# Designing a minibinder for a putative pre-16S rRNA nuclease

The target is a putative pre-16S rRNA nuclease from unclassified Candidatus Peregrinibacteria.

Target sequence: MQKTRILGIDFGLKRVGVAISDSDCKIALPRDPIENNGYDGVLEKIASICDENSIKAIVLGYPVGFKGERTNIIEKVDDFCARLKDELNIAVILEDERYTTVQAHKYMNDAGIRKSRKQGLKDSISATIFLQVYLDKLNAELN

Starting binder: QLSDEEMYSEMEKRVKLARKALKEIGEDDEEDIEEDILQSLIVLPVQYNNSDGIKLYKALLNQ

Co-folded model of the target and the binder:
């Protein structure tokens, strides 16, 4: 089977959000986040996910921050992106997460969505959203 | 902005896609499948910037 799925990654200082597409790249689903104990551990887990799920590309969220002044986290995301490209030999697409992530947190708070059966999936909702945005753009271009 | 009827229709379509996708990746536990589907449904009101979509999402949960 050829590589067919796309992985969404929301890099965070404590946890890394994870989303995965179906084999037809129509829908994004949240997956358990990765504990961030350092780039090497995160990259190893992502490499494993990519092998196990036939991932052809990674969509990485690019944080702009509330005031555009998240210099520390932006620098870490830039470093992480470079490591992904160098070490996994896989296409990496950056998605601006500003408007979808802010809206998602507002909507989840308004809906009172605080309990899932797995607290960790909540940490992957942002990855799911910008992965879905990418999938929708991809499918619009094909048709 | 989608109407309530259109939003429900899109949510139902998303449920079918999500269930198929979860089975593809080997999810066996029906409770886990339903919770993952639930988590994915919130994406739709966000994509369409539809604040009323949150109310429809909650209504769908109670069915």
């Amino acid at each position: 089977m050829q590589k067919t799925r796309i992985l969404g990654i929301d890099f965070g200082l404590k946890r890394v959000g994870v989303a995965i597409s179906d084999s037809d790249c129509k829908i994004a689903l949240p997956r358990d986040p990765i504990e961030n104990n350092g780039y090497d551990g995160v990259l190893e887990k992502i490499a494993s996910i990519c092998d196990e799920n036939s991932i052809k590309a990674i969509v990485l969220g690019y944080p702009v921050g509330f005031k555009g002044e998240r210099t520390n986290i932006i620098e870490k995301v830039d470093d992480f992106c470079a490591r992904l490209k160098d070490e996994l030999n896989i296409a990496v697409i950056l998605e601006d997460e500003r408007y979808t992530t802010v809206q998602a947190h507002k909507y989840m708070n308004d809906a009172g969505i605080r309990k899932s059966r797995k607290q960790g999936l909540k940490d992957s909702i942002s990855a799911t959203i910008f992965l879905q945005v990418y999938l929708d753009k991809l499918n619009a271009e094909l048709n | 902005q989608l109407s309530d009827e259109e939003m429900y229709s899109e949510m139902e379509k998303r449920v079918k896609l999500a269930r198929k996708a979860l089975k593809e990746i080997g999810e066996d536990d029906e409770e886990d499948i339903e919770e993952d589907i639930l988590q994915s449904l919130i994406v739709l009101p966000v994509q369409y910037n539809n604040s009323d979509g949150i109310k429809l999402y909650k209504a769908l949960l109670n069915q």

All structures and outcomes here are computed, not measured: each complex is predicted and its interface scored.

## Where helices 1 and 2 meet the target

Q: Binder Ile25 rests on target Arg31, and binder Gln39 on target Ile125. How does I25M/Q39M compare with the start?

A: This candidate is superior by the score and becomes the reference, the design that later mutations build on. Met39 contacts target Leu121, Lys122 and Ile125, while Met25 only grazes the target. Broader nonpolar packing at 39 may explain the gain, though neither mutation is isolated.

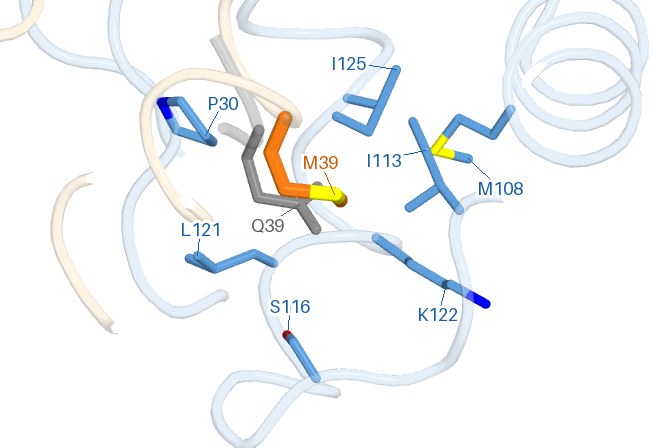
Q39M near target Leu121, Lys122 and Ile125, with the old side chain gray, the new one orange and target residues blue. Each close-up shows one of several predicted models, with close polar atoms joined by dashes; the description keeps to bonds found in a majority of the models.

Q: Binder Arg14 lies against target Ile27. What does R14Y do?

A: The score is essentially unchanged, so Arg14 stays. Tyrosine keeps that contact and hydrogen-bonds to the backbone of target Ala28, without evident benefit.

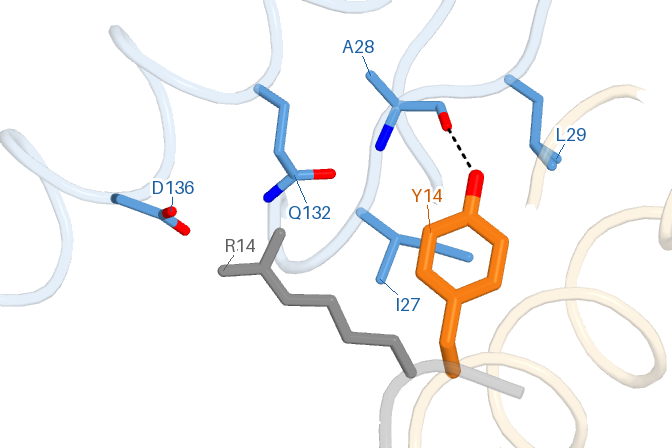
R14Y beside target Ile27 and Ala28.

Q: Binder Ser40 skims target Ala28, Leu29 and Pro30, while binder Ile42 meets target Tyr107 and Ile125. How does S40D/I42L fare?

A: It is inferior by the score and is dropped. Asp40 sits against target Ile27 and Leu29, and Leu42 against target Tyr107 and Met108. A charge beside nonpolar side chains probably loses water without compensation.

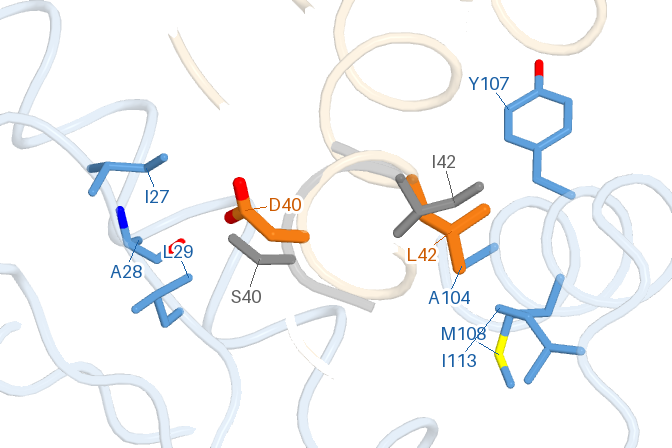
S40D/I42L with target Ile27, Leu29, Tyr107 and Met108.

Q: What about L17T/S40Q, which changes that same serine along with binder Leu17, a neighbor of target Ile27?

A: The candidate scores level with the reference, which stands. Both new residues touch target Ile27, and Gln40 hydrogen-bonds to target Gln132 and the Ala28 backbone. A lost salt bridge between binder Glu27 and target Arg31 may offset those bonds.

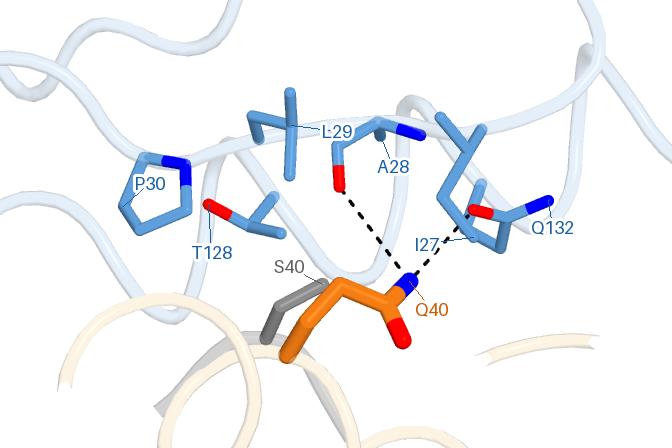
S40Q with target Ile27, Ala28 and Gln132.

Q: Binder Ala21 touches target Asp22, and binder Asp36 forms salt bridges with target Arg31 and Lys118. What follows from A21S/D36R?

A: Superior by the score, this becomes the reference. Ser21 adds a hydrogen bond to target Arg5. Arg36 pairs with target Asp32, hydrogen-bonds to the Pro30 backbone and leans on Leu121. Together these contacts seem to outweigh the lost bridges and the like charge of nearby target Lys118.

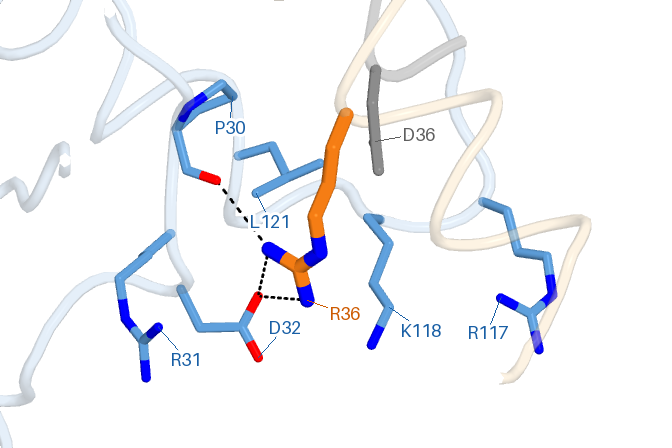
D36R among target Pro30, Asp32, Lys118 and Leu121.

Q: Binder Leu17 now contacts target Asp22, Lys26 and Ile27, and binder Pro45 contacts target Tyr107. Where does L17I/P45L land?

A: The pair is superior by the score and is carried forward. Ile17 retains target Asp22 and Ile27, and Leu45 retains Tyr107. Leucine may suit helix 2 better than proline, which lacks a backbone NH, but the two effects cannot be separated.

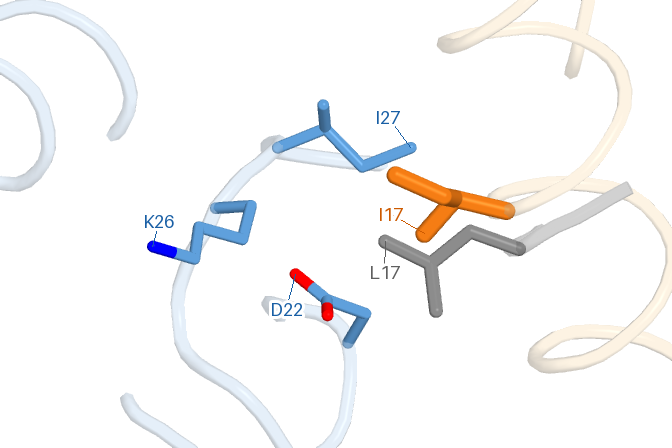
L17I beside target Asp22, Lys26 and Ile27.

## The face of helix 2 and its flanks

Q: Binder Glu24 forms a salt bridge with target Arg5. Binder Glu35 touches target Ile113 and Leu121, and binder Ile42 touches target Ala104, Tyr107 and Met108. What does E24P/E35N/I42M bring?

A: It is far inferior by the score and is discarded. The prediction cannot place the binder reliably, so no new contacts can be read. Proline disrupting helix 1 is one plausible cause.

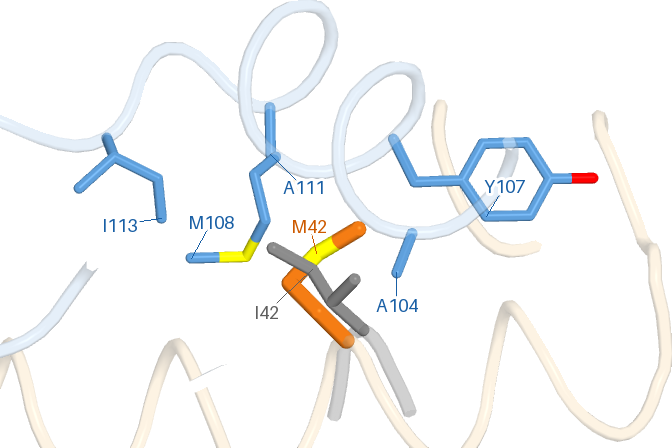
I42M with target Ala104, Tyr107 and Met108.

Q: Binder Ser40 now hydrogen-bonds to the backbone of target Ala28, and binder Ile42 sits as before. How does S40Q/I42L compare?

A: It roughly ties, and the reference holds. Leu42 keeps the same partners. Gln40 adds a hydrogen bond to target Gln132 as binder Arg14 loses its own, perhaps an even trade. This points to aspartate as the earlier problem in S40D/I42L.

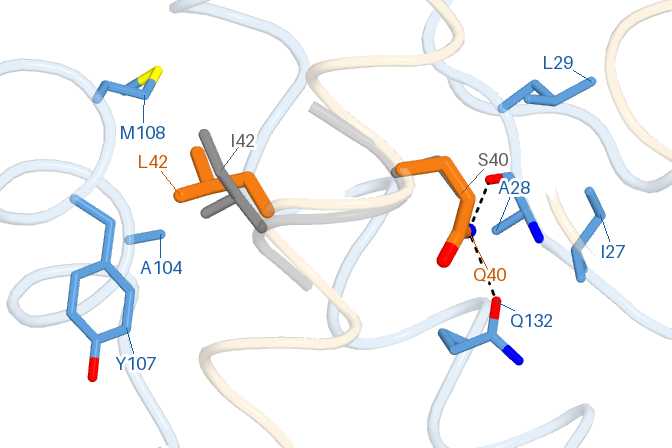
S40Q/I42L with target Ala28, Tyr107, Met108 and Gln132.

Q: Binder Ala18 brushes target Ile27 and Leu29, and binder Gln47 hydrogen-bonds to target Asp136. What happens with A18I/Q47H?

A: By the score it is far inferior, and neither mutation is kept. Ile18 presses on target Ile27 and Leu29, and His47 keeps the bond while touching target Gln132 and Val133. Binder Leu22 loses target Leu29, hinting at crowding, but the contacts do not explain so large a drop.

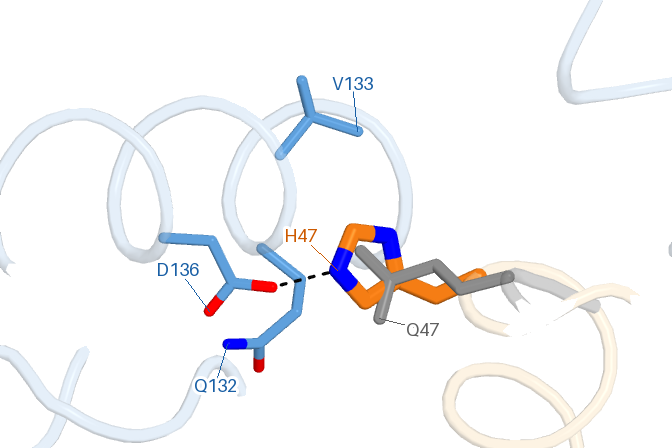
Q47H beside target Gln132, Val133 and Asp136.

Q: Binder Glu35 still meets target Ile113 and Leu121, and binder Ser40 the target's Ala28 backbone. Binder Tyr48 has no lasting partner on the target. What of E35L/S40Q/Y48T?

A: This candidate is superior by the score and takes over as the reference. Leu35 nestles against target Ile113, Lys118 and Leu121, Gln40 bonds to target Ala28 and Gln132, and Thr48 stays unengaged. Since two earlier S40Q candidates tie, leucine on a largely nonpolar patch is a likely contributor, though not an isolated one.

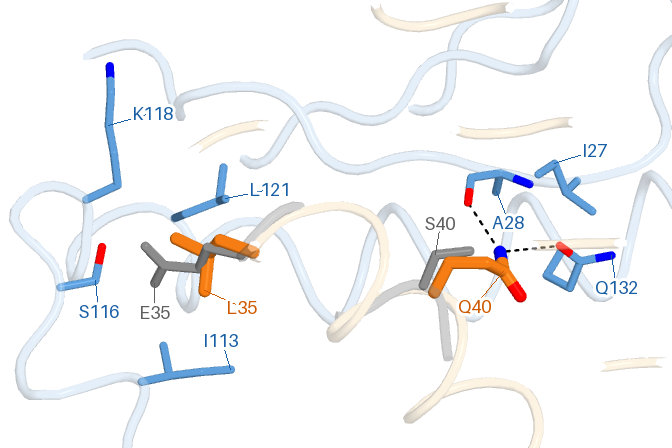
E35L/S40Q with target Ala28, Ile113, Leu121 and Gln132.

Q: Binder Arg14 rests on target Ile27, and binder Val43 on target Thr128, Ile129 and Gln132. How does R14K/V43A do?

A: It is inferior by the score and is set aside. Lys14 holds target Ile27, but Ala43 no longer reaches Gln132, and binder Gln40 loses both hydrogen bonds. Valine's bulk may help support that network.

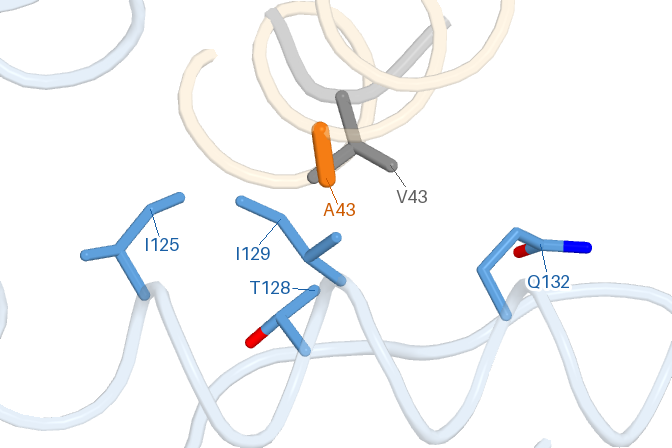
V43A near target Thr128, Ile129 and Gln132.

Q: Binder Glu30 makes no consistent target contact, while binder Val46 meets target Gln103, Ala104 and Tyr107. What does E30P/V46I do?

A: The score hardly moves, and the reference remains. Ile46 keeps target Ala104 and Tyr107 but loses Gln103. Pro30 stays off the target, perhaps tolerated because it lies near the start of helix 2.

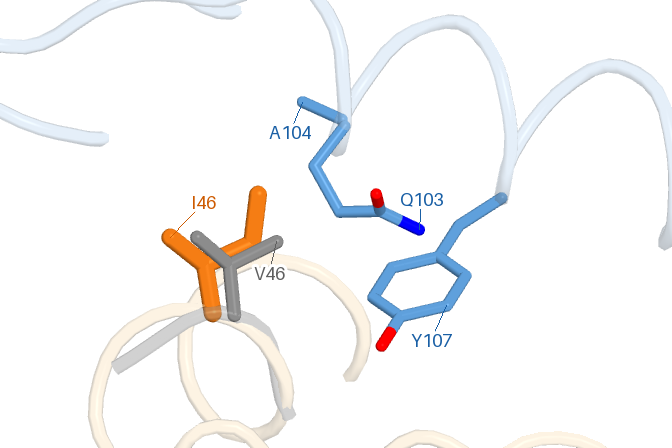
V46I against target Gln103, Ala104 and Tyr107.

## The patches around target Arg5 and Tyr107

Q: Binder Ser21 hydrogen-bonds to target Arg5 and touches Asp22, and binder Met25 lies on target Arg5 and Ile20. What comes of S21K/M25L?

A: The result is far inferior by the score and is not kept. Leu25 preserves both contacts and Lys21 pairs with target Asp24, but target Arg5 loses its hydrogen bond and its salt bridge with binder Glu24. A long, positive side chain probably unsettles this cluster.

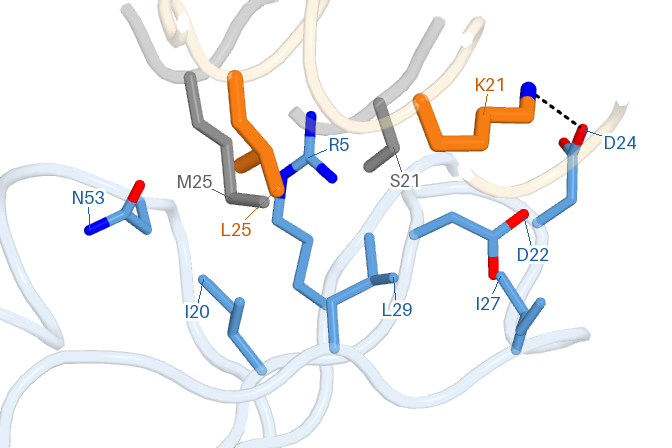
S21K/M25L with target Arg5, Ile20, Asp22 and Asp24.

Q: Binder Ser51, in helix 3, makes glancing contact with target Tyr107. Does S51G matter?

A: The two score about equally, so serine stays. The Gly51 backbone hydrogen-bonds to target Tyr107, a gain that glycine's flexibility may cancel.

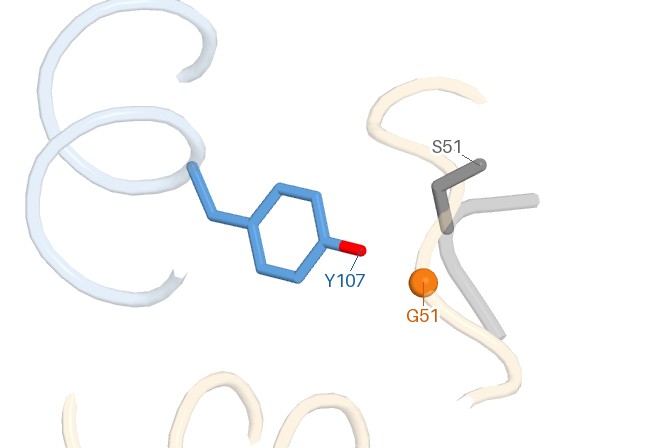
S51G beside target Tyr107.

Q: Binder Arg14 touches target Ile27, and binder Gln47 now only skims target Gln132, Val133 and Asp136. How does R14E/Q47N fare?

A: Far inferior by the score, it is dropped. Glu14 still meets target Ile27, but the shorter Asn47 misses target Asp136, and binder Gln40 loses its bond to target Ala28. The charge reversal, the lost reach or both could be responsible.

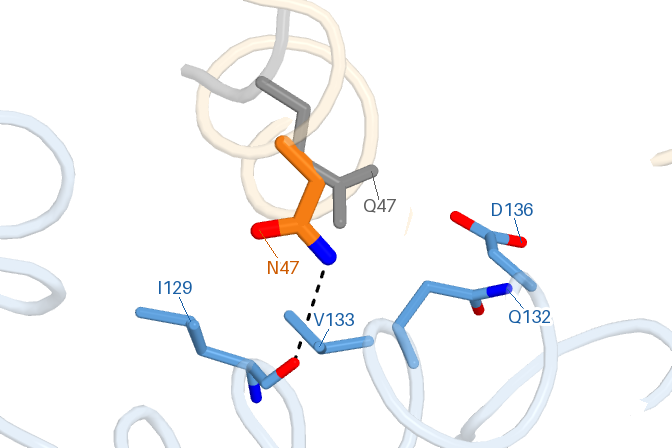
Q47N near target Gln132, Val133 and Asp136.

Q: Binder Tyr57, in helix 3, has no stable target contact in the reference. What does Y57A do?

A: It is superior by the score and is adopted. Ala57 is also unengaged, but the backbone of binder Ser51 gains a hydrogen bond to target Tyr107, and binder Ile54 meets target Ala111. Removing the ring may let helix 3 settle closer.

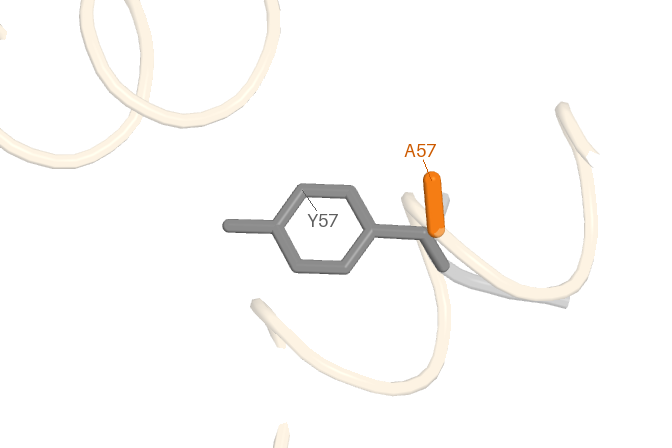
Y57A, with no target residue close enough to draw.

Q: Binder Ile42 and Val46 share target Ala104 and Tyr107, and also touch Met108 and Gln103 respectively. What about I42L/V46M?

A: The score is much the same, and the reference is retained. Leu42 trades target Ala104 for Ala111, and Met46 adds target Ile129. This patch appears to accept several nonpolar shapes.

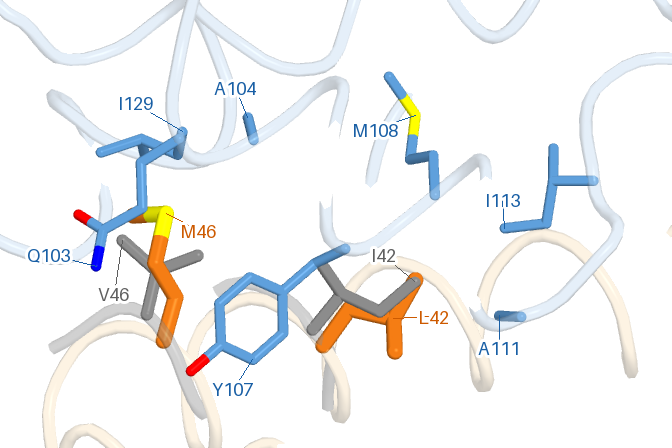
I42L/V46M with target Ala104, Tyr107, Ala111 and Ile129.

## What this target wants

The best design carries L17I/A21S/I25M/E35L/D36R/Q39M/S40Q/P45L/Y48T/Y57A. It is far superior to the start by the score, and its interface is predicted with confidence.

Final binder: QLSDEEMYSEMEKRVKIARKSLKEMGEDDEEDIELRILMQLIVLLVQTNNSDGIKLAKALLNQ

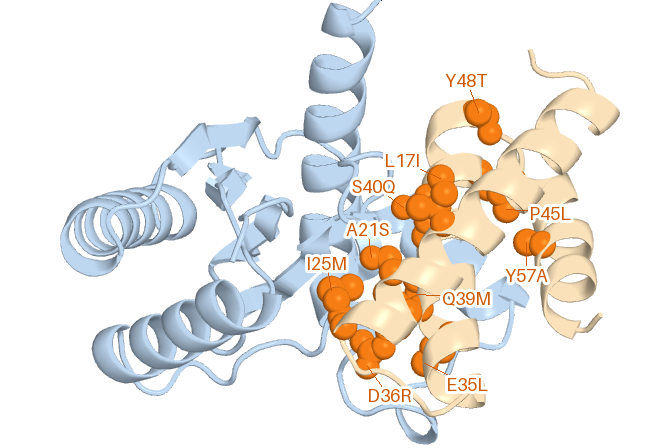
The whole final complex, with the target pale blue, the binder pale orange and side chains that differ from the start as orange spheres.

The predictions favor a nonpolar face on binder helix 2. Leu35 and Met39 flank target Leu121, Val43 covers target Thr128 and Ile129, and aliphatic side chains at 42, 45 and 46 gather around target Tyr107. In helix 3, they prefer alanine to tyrosine at 57.

Around this core, they favor polar side chains with matching partners: binder Ser21 and Glu24 for target Arg5, binder Arg36 for target Asp32, binder Gln40 for target Ala28 and Gln132, and binder Gln47 for target Asp136.

They disfavor candidates with acidic residues at binder positions 14 or 40, extra bulk at 18, lysine at 21, proline at 24, alanine at 43, or histidine or asparagine at 47. Each of these appears only alongside other mutations, so its individual cost remains an inference.